The target was an HD domain-containing protein from Streptomyces. The site lay across a helix near its N-terminus, a second helix further along the chain, and the loops beside them.

Target sequence: MLTLTEVEALARQAHQGQKDKAGRPYAEHLAAVAEGTRVRGGDDAQIAAAWLHDAIEDDALTEEWLDEAPLPAETKAVVRALTKRKGEPPEAYARRILATPGARLVKEADLAHNADPGRLAVLDEPTRNRLTQKYATMRALLGL

The starting binder was a 112-residue nanobody: EVQLVESGGGLVQAGGSLRLSCVASGITIGGGMMAWYRQPPGNERDWVATILGSLTLYADSVKGRFTVSRDNAKNTLYLQMNSLEPEDTATYYCWDFNNKIWGQGTLVTVSS

A model of the two together, with the target as the first chain:
């Protein structure tokens, strides 16, 4: 089984060079979600899922890799649940998260970092308003 | 005793190729997470490549030029380095994440 140190290293390496909407290294987002998961009482399997939560969605790692990865079954299930599918409505995505043990906790940490007022404030007003509404909708769907 | 021993470094002209080896003893590397790092003169160690099972990942600066591989029968990790440039000059180290051990390093010098 990969340790949390190994999972962190893998996530940082897989997302190398990727930037967020504000131009910051994407690994900063991953680290913040992992810490947010820990602070919310997440276990090691859920913290590992937080590091990896965008790896499949962003094509940084493959679903084939995840199938064979030396990770707990819970970690794999949470990563799969948090991976949006092309054309998927938000309601279907939210239902999958709610049906997957541990996924809601990790998604809450993800949303909290995405919706941080300081991070949104550096974006232009149309983008900030759109993302604020998007995150509020997802929180409502997840009962947060 | 557990150790990793790198070899295959040397002096090479820009555009040339080298193959580095990292032989493990006292442990079986299997499909575990291992990596190559390099330390340019006067600088910090930089990540180069990672292997885990069949997964390989590369730093952007070497992608397409370097290939990491593993021969479990020989308990050996390899780094094939092609199209070498002077900025590839460094001491190259292998790293085993599970056992948290470094090799001693092998020097690669790329002349222009």
């Amino acid at each position: 089984m990969l340790t949390l140190t190994e999972v962190e290293a893998l996530a940082r390496q897989a997302h190398q060079g990727q930037k967020d909407k504000a131009g910051r290294p994407y690994a900063e987002h991953l680290a913040a979600v992992a810490e947010g998961t820990r602070v919310r009482g997440g276990d090691d399997a859920q913290i590992a899922a937080a590091w990896l939560h965008d790896a499949i969605e962003d094509d940084a790692l493959t679903e084939e890799w995840l199938d064979e990865a030396p990770l707990p079954a819970e970690t794999k299930a949470v990563v799969r649940a948090l991976t949006k599918r092309k054309g998927e409505p938000p309601e279907a995505y939210a239902r999958r998260i709610l049906a997957t043990p541990g996924a809601r906790l990790v998604k809450e940490a993800d949303l909290a970092h995405n919706a941080d007022p300081g991070r949104l404030a550096v974006l232009d007003e149309p983008t900030r308003n759109r993302l604020t509404q998007k995150y509020a909708t997802m929180r409502a769907l997840l009962g947060l | 005793e557990v150790q990793l021993v790198e070899s295959g470094g040397g002096l090479v002209q820009a555009g040339g190729s080298l193959r580095l080896s990292c032989v493990a003893s006292g442990i079986t590397i299997g499909g575990g997470m291992m990596a190559w790092y390099r330390q340019p003169p006067g600088n910090e160690r930089d990540w180069v490549a990672t292997i885990l099972g069949s997964l390989t990942l590369y730093a952007d600066s070497v992608k397409g030029r370097f290939t990491v591989s593993r021969d479990n029968a020989k308990n050996t990790l390899y780094l094939q380095m092609n199209s070498l440039e002077p900025e590839d000059t460094a001491t190259y180290y292998c790293w085993d994440f599970n056992n948290k051990i470094w090799g001693q390093g092998t020097l690669v010098t790329v002349s222009s």

All the structures and binding outcomes here were computed, and none was measured. A script chose the swaps, making each mutant from the best design so far, which I'll call the working design.

In the starting model, the binder's Met33 (CDR1) lay against the target's Glu6, Ala9 and Leu10, and Phe97 (CDR3) also covered Ala9. In CDR2, Leu52 met the target's Leu2, Leu55 its Leu61 and Trp65, and Leu57 its Gln13 and Ala14, while Thr50 hydrogen-bonded to that same Gln13. From the framework, Trp47 rested on the target's Gln13 and Gln16, and Asp60 made a backbone hydrogen bond to the latter.

L52M+L57I gave a large decrease in predicted binding. Both CDR2 side chains stayed hydrophobic, one becoming longer and the other branching closer to the backbone. The mutant could not be placed reliably on the target, so there were no new contacts to explain the drop.

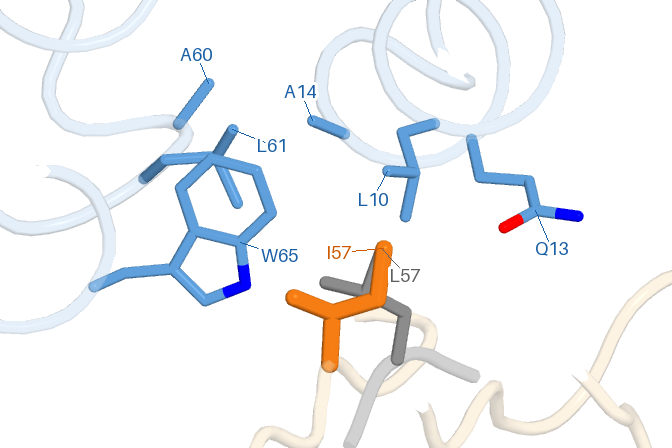
The binder's L57I swap, with the old side chain in gray, the new one in orange, and target residues including Gln13, Ala14 and Trp65 in blue. In every panel, a dashed line is a polar contact in that particular model; the discussion ignores those that don't recur across predictions.

With M33N+L57S, predicted binding went down sharply, again without a dependable pose. Two greasy side chains that had covered the target's first helix became smaller and polar. Lost hydrophobic burial was a plausible cause, though the swaps' effects could not be separated.

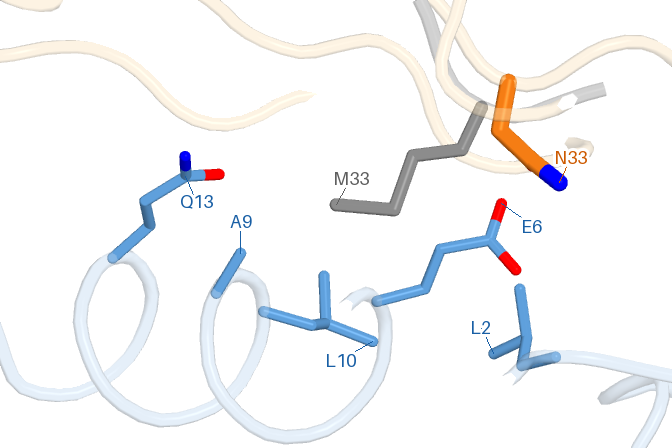
M33N laid onto the earlier design's pose, near the target's Glu6, Ala9 and Leu10.

M33R+L57Q came out as strongly affinity-lowering in the prediction. Arginine might in principle have paired with the target's Glu6, but no convincing complex emerged. These replacements were longer than the previous pair, which suggested that reach alone could not make up for lost hydrophobic character.

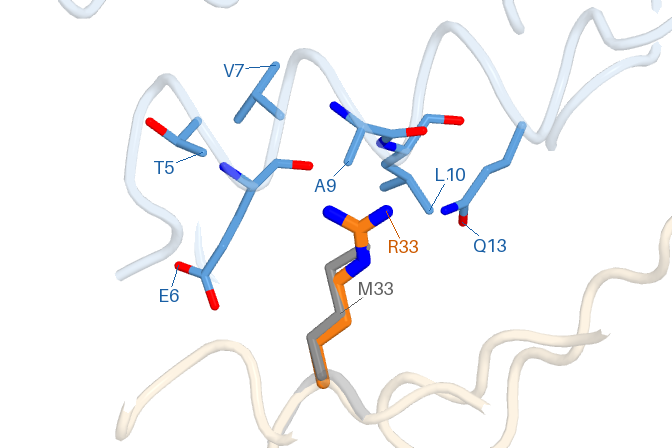
M33R laid onto the earlier design's pose, with the target's Glu6, Leu10 and Gln13.

In the model, L52V+L55Q+L57I appeared to leave the binder better at binding, and it became the working design. The shorter Val52 only grazed the target's Leu2 and Pro70. Gln55 lay against the target's Trp65 and Glu68, a partly polar patch that might suit an amide, and Ile57 packed against Trp65 in place of Gln13 and Ala14. No single swap could take the credit, but L57I had also been in a losing pair, so its company evidently mattered.

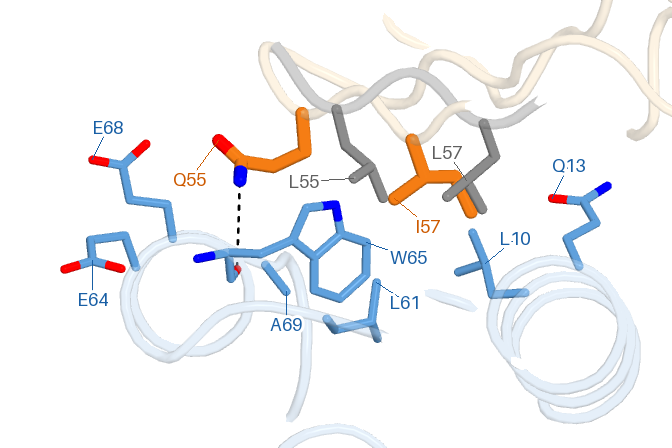
L57I and L55Q among target residues including Leu61, Trp65 and Glu68.

Relative to that working design, M33I+Q55L+F97Y was predicted to strongly disfavor complex formation. It altered the contacts of all three CDRs: Met33 with the target's Glu6 and Leu10, Gln55 with its Trp65 and Glu68, and Phe97 with its Ala9. Without a trustworthy pose, the cause stayed open.

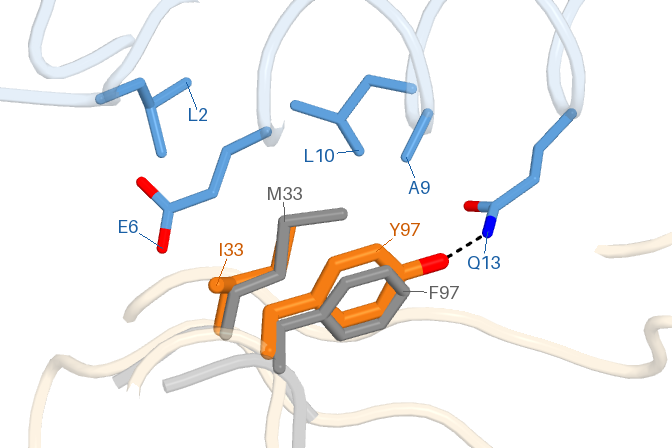
M33I and F97Y beside the target's Glu6, Ala9, Leu10 and Gln13.

T56Y made the binder's modelled hold neither tighter nor looser, and was not kept. Threonine and tyrosine alike only brushed the target's Trp65 from this CDR2 position, so the added ring apparently found little to bury itself against.

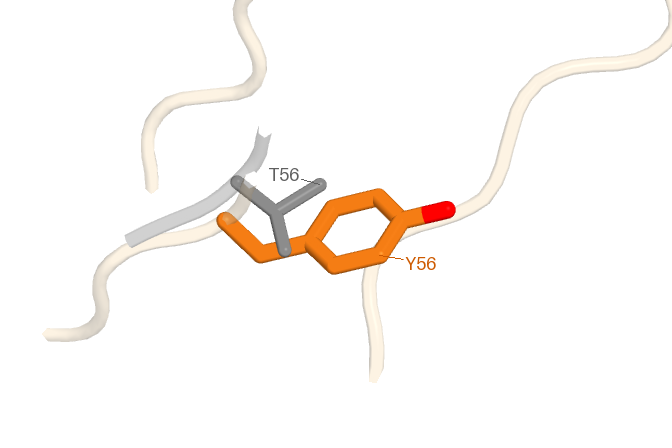
The binder's T56Y swap, with no target residue close enough to be drawn.

F97L gave an increase in predicted binding and was carried forward. Where Phe97 had covered just the target's Ala9, Leu97 fitted against Thr5, Glu6 and Ala9, about one turn of helix. Elsewhere, the binder's Met33 picked up Ala9, and its framework Tyr37 and Trp47 gained hydrogen bonds to the target's Gln13, although Gln55 lost its packing on the second helix. This swap came alone, so it earned the credit. The smaller, branched side chain probably let the binder seat better on the first helix.

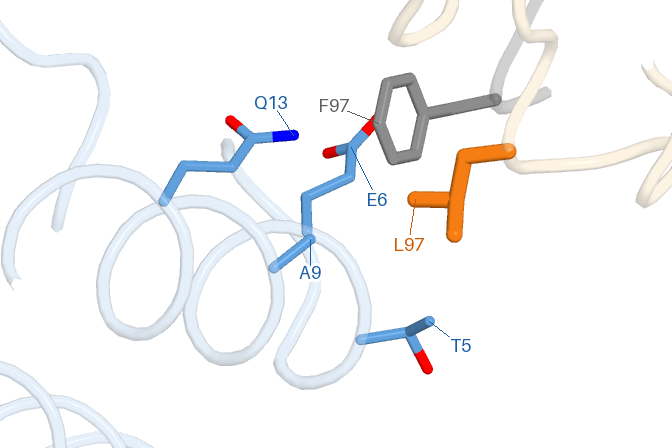
F97L with the target's Thr5, Glu6, Ala9 and Gln13.

When G32D+A35R went in, predicted binding fell a long way. In CDR1, Gly32 and Ala35 had only skimmed the target's Glu6 and Gln13, respectively. Arg35 formed a salt bridge with the target's Glu6 and a hydrogen bond to its Met1 backbone, while Asp32 found no lasting partner. Those new bonds belonged to a different pose, perhaps because arginine did not fit where alanine had been.

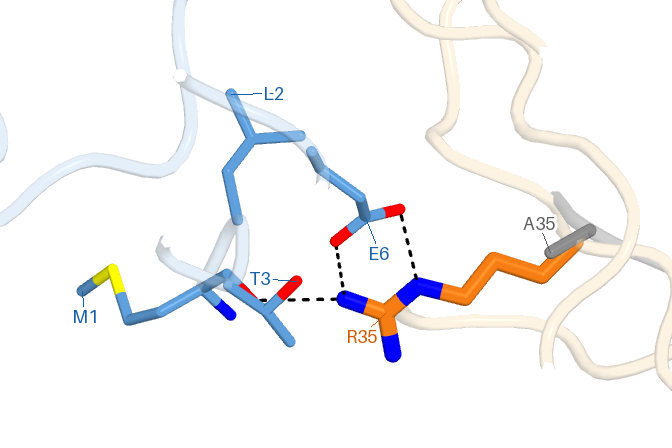
A35R near the target's Met1 and Glu6, with the old binder laid onto the new pose.

M33F+I57L was predicted to be affinity-enhancing and became the working design. Phe33 kept methionine's contacts with the target's Glu6, Ala9 and Leu10 and added Gln13, plausibly because a flat ring covered more of the helix face. Ile57 had by then been resting on the target's Leu10, Leu61 and Trp65, whereas the restored Leu57 sat on Ala14 and Leu61. The binder's Gln55 also gained packing against the target's Glu68 and Ala69, and Thr56 a backbone hydrogen bond to its Trp65. Either swap, or both, could have driven the gain.

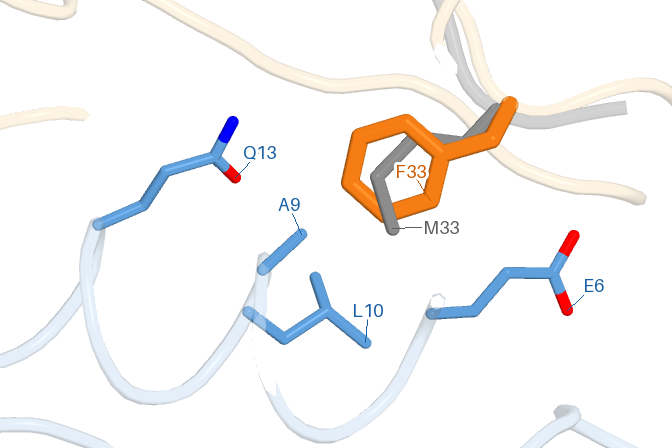
M33F alongside the target's Glu6, Ala9, Leu10 and Gln13.

In the model, F33W+L57K left the binder much worse at binding, with no credible placement. Tryptophan may have been too bulky for Phe33's spot on the helix, and lysine brought a charge to a position that had faced the target's nonpolar Ala14 and Leu61. Either might have been enough.

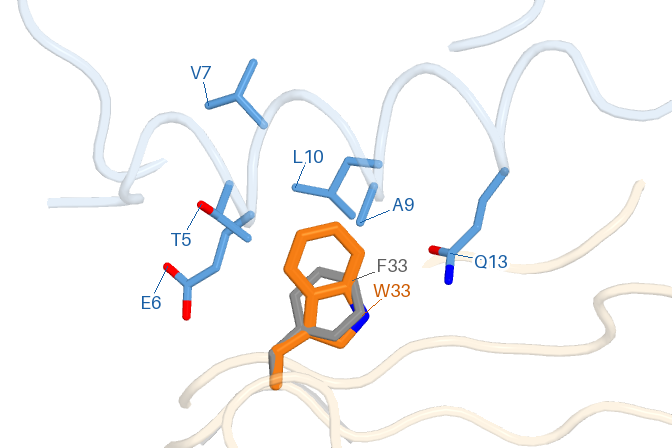
F33W laid onto the earlier design's pose, near the target's Glu6, Ala9, Leu10 and Gln13.

Compared with the working design, L97N+N98L seemed to heavily disfavor the computed complex. These CDR3 neighbors traded side chains. Asn97 hydrogen-bonded to the target's Glu6, as Asn98 had, but Leu97's packing vanished and Leu98 made no consistent contact. The pose shifted, bringing new CDR2 contacts but pulling the binder's Phe33 off the target's Glu6, Ala9 and Gln13. Keeping the same chemistry in the loop was apparently no use with the order reversed.

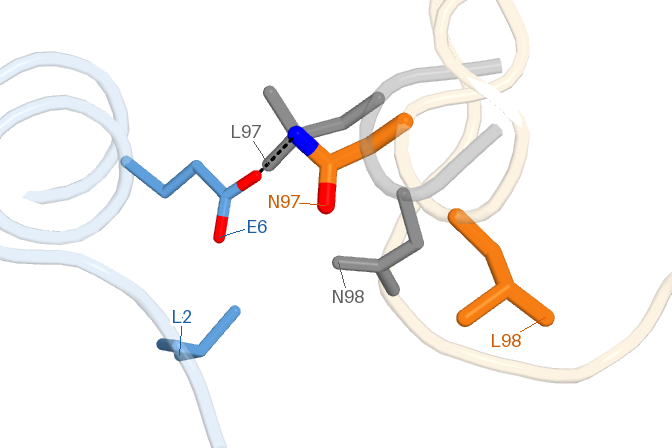
L97N and N98L near the target's Leu2 and Glu6, with the old binder laid onto the new pose.

L97Y loosened the binder's predicted hold. Tyr97 kept the contact with the target's Ala9 and hydrogen-bonded to its Gln13, but gave up Thr5 and Glu6. In the shifted pose, the binder's Gln55 gained bonds to the target's Thr62, while Phe33 and Tyr37 lost their contacts with its Gln13, and Trp47 its backbone bond to Gln16. The new hydrogen bonds seemingly did not repay what they displaced.

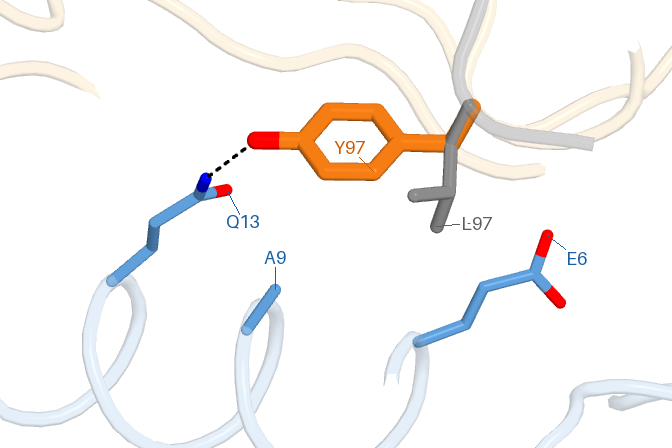
L97Y with the target's Glu6, Ala9 and Gln13, the old binder laid onto the new pose.

F33V+L57F produced a steep decrease in computed binding. Phe57 spread further than leucine had, across the target's Gln13, Ala14, Ala60 and Leu61, but Val33 made only glancing contact with its Leu10 and Trp65. The binder shifted, and its Trp47, Val52 and Gln55 each lost an interaction. I took this to suggest that a ring at 57 could not stand in for one at 33.

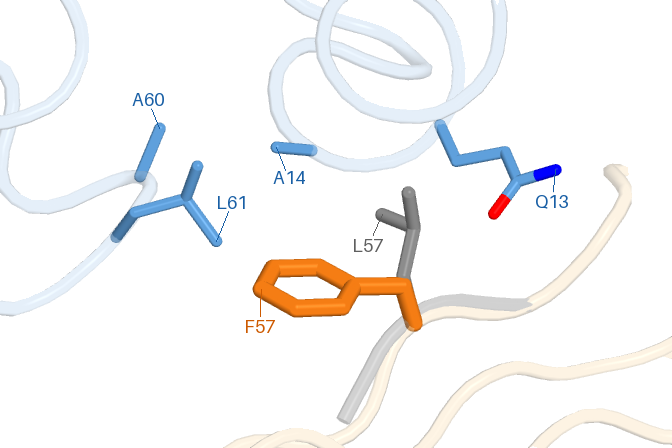
L57F with the target's Gln13, Ala14, Ala60 and Leu61, the old binder laid onto the new pose.

With T50Y+L97I, expected binding went down. The binder's small Thr50 had hydrogen-bonded to the target's Gln13. Tyr50 instead lay among the target's Leu2, Leu10, Trp65 and Pro70 and bonded to Trp65, while Ile97 left the first helix for that same tryptophan. The binder had docked differently, so the tyrosine's broad contacts came at the expense of the earlier arrangement.

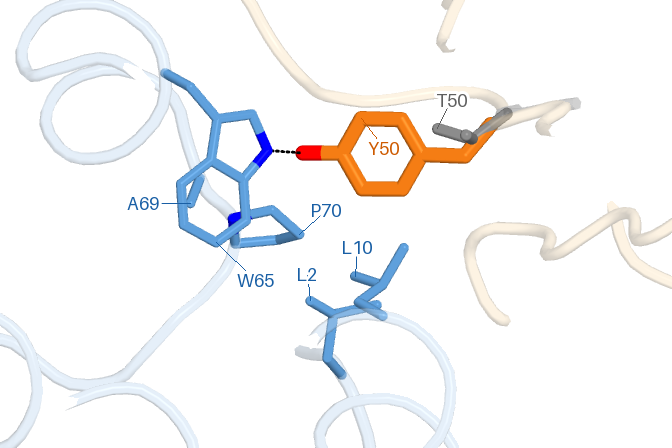
T50Y among the target's Leu2, Leu10, Trp65 and Pro70, with the old binder laid onto the new pose.

L97F, a return to the starting residue, was computed to be strongly affinity-lowering. Phe97 reached only the target's Glu6, and the pose slid. Despite new contacts at binder positions 55 and 57, Phe33 came off the target's Gln13, Val52 came off its Leu2, and Trp47 lost the backbone bond to its Gln16. As with tyrosine, a ring here seemed to unseat the rest of the interface.

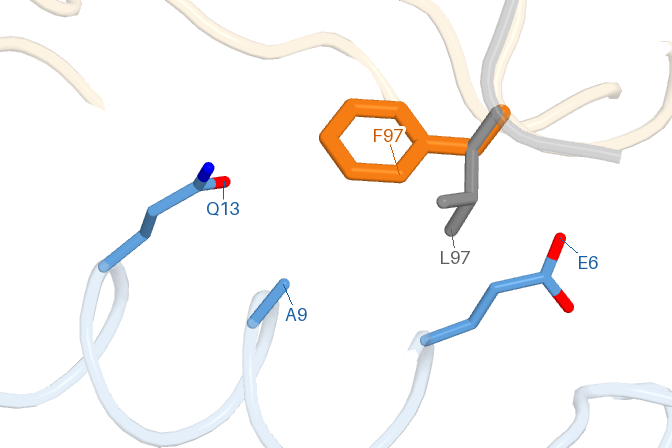
L97F near the target's Glu6, Ala9 and Gln13, with the old binder laid onto the new pose.

Relative to the working design, A35P seemed to leave predicted complex formation about the same, and it was not adopted. Proline, like alanine, hardly reached the target's Gln13. The binder's Val52 gained contacts with the target's Leu10 and Trp65 while its Tyr37, Trp47 and Gln55 lost others, which may have evened out.

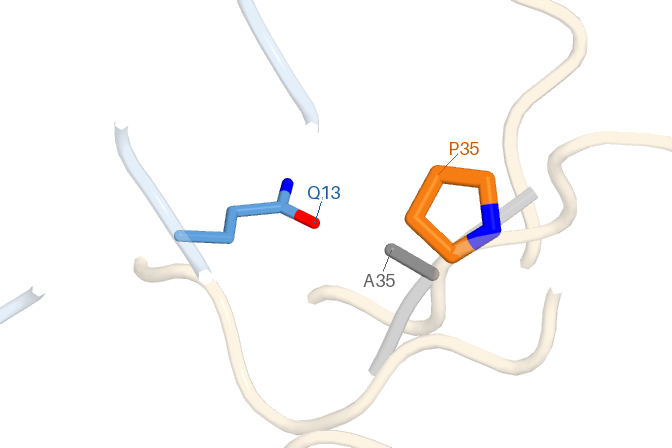
A35P beside the target's Gln13.

L97N on its own made the modelled hold far looser, and no reliable pose was found. Asparagine is close to leucine in size but polar, which pointed to hydrophobic packing against the target's Thr5, Glu6 and Ala9 as what Leu97 had supplied.

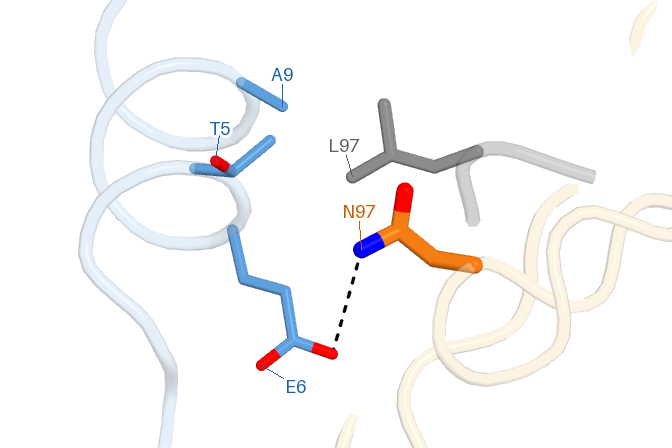
L97N with the target's Thr5, Glu6 and Ala9.

The best design overall was therefore the one reached with M33F+I57L, and it was predicted to bind far better than the start. It carried M33F+L52V+L55Q+F97L, position 57 having returned to leucine, and its interface was modelled with confidence.

Final sequence: EVQLVESGGGLVQAGGSLRLSCVASGITIGGGFMAWYRQPPGNERDWVATIVGSQTLYADSVKGRFTVSRDNAKNTLYLQMNSLEPEDTATYYCWDLNNKIWGQGTLVTVSS

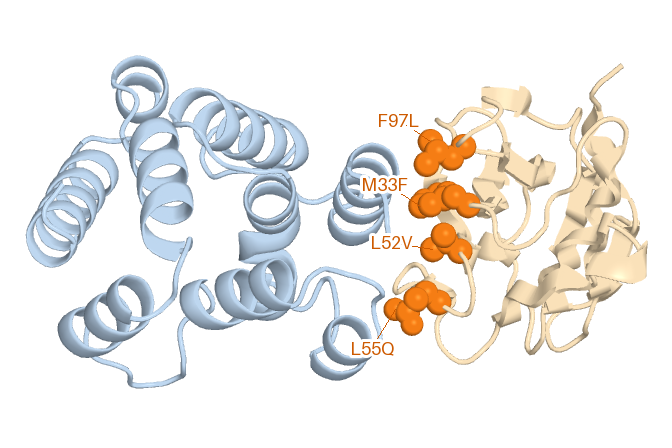
The whole final complex, with the target in pale blue, the binder in pale orange, and side chains that differ from the start as orange spheres.

What the predictions favored was well-fitted hydrophobic cover of the target's first helix. The clearest case was binder position 97, where leucine against the target's Thr5, Glu6 and Ala9 beat phenylalanine, tyrosine and asparagine in single swaps. They also favored phenylalanine at 33 along that helix, leucine at 57 on the target's Ala14 and Leu61, valine at 52 by its Leu2, and glutamine at 55, which bonded to the target's Trp65 backbone and lay against Glu68, Ala69 and Pro70. Those four positions were only ever changed in combinations, so their preferences were less certain.

Around that core, the favored pose had hydrogen bonds from the binder's Tyr37 and Thr50 to the target's Gln13 and from Asn98 to its Glu6, plus backbone bonds from Trp47 to its Gln16 and from Thr56 to its Trp65. The predictions argued against polar or charged residues at binder positions 33 and 57, a ring or an amide at 97, and swaps that bought an attractive new contact by moving the binder out of this pose.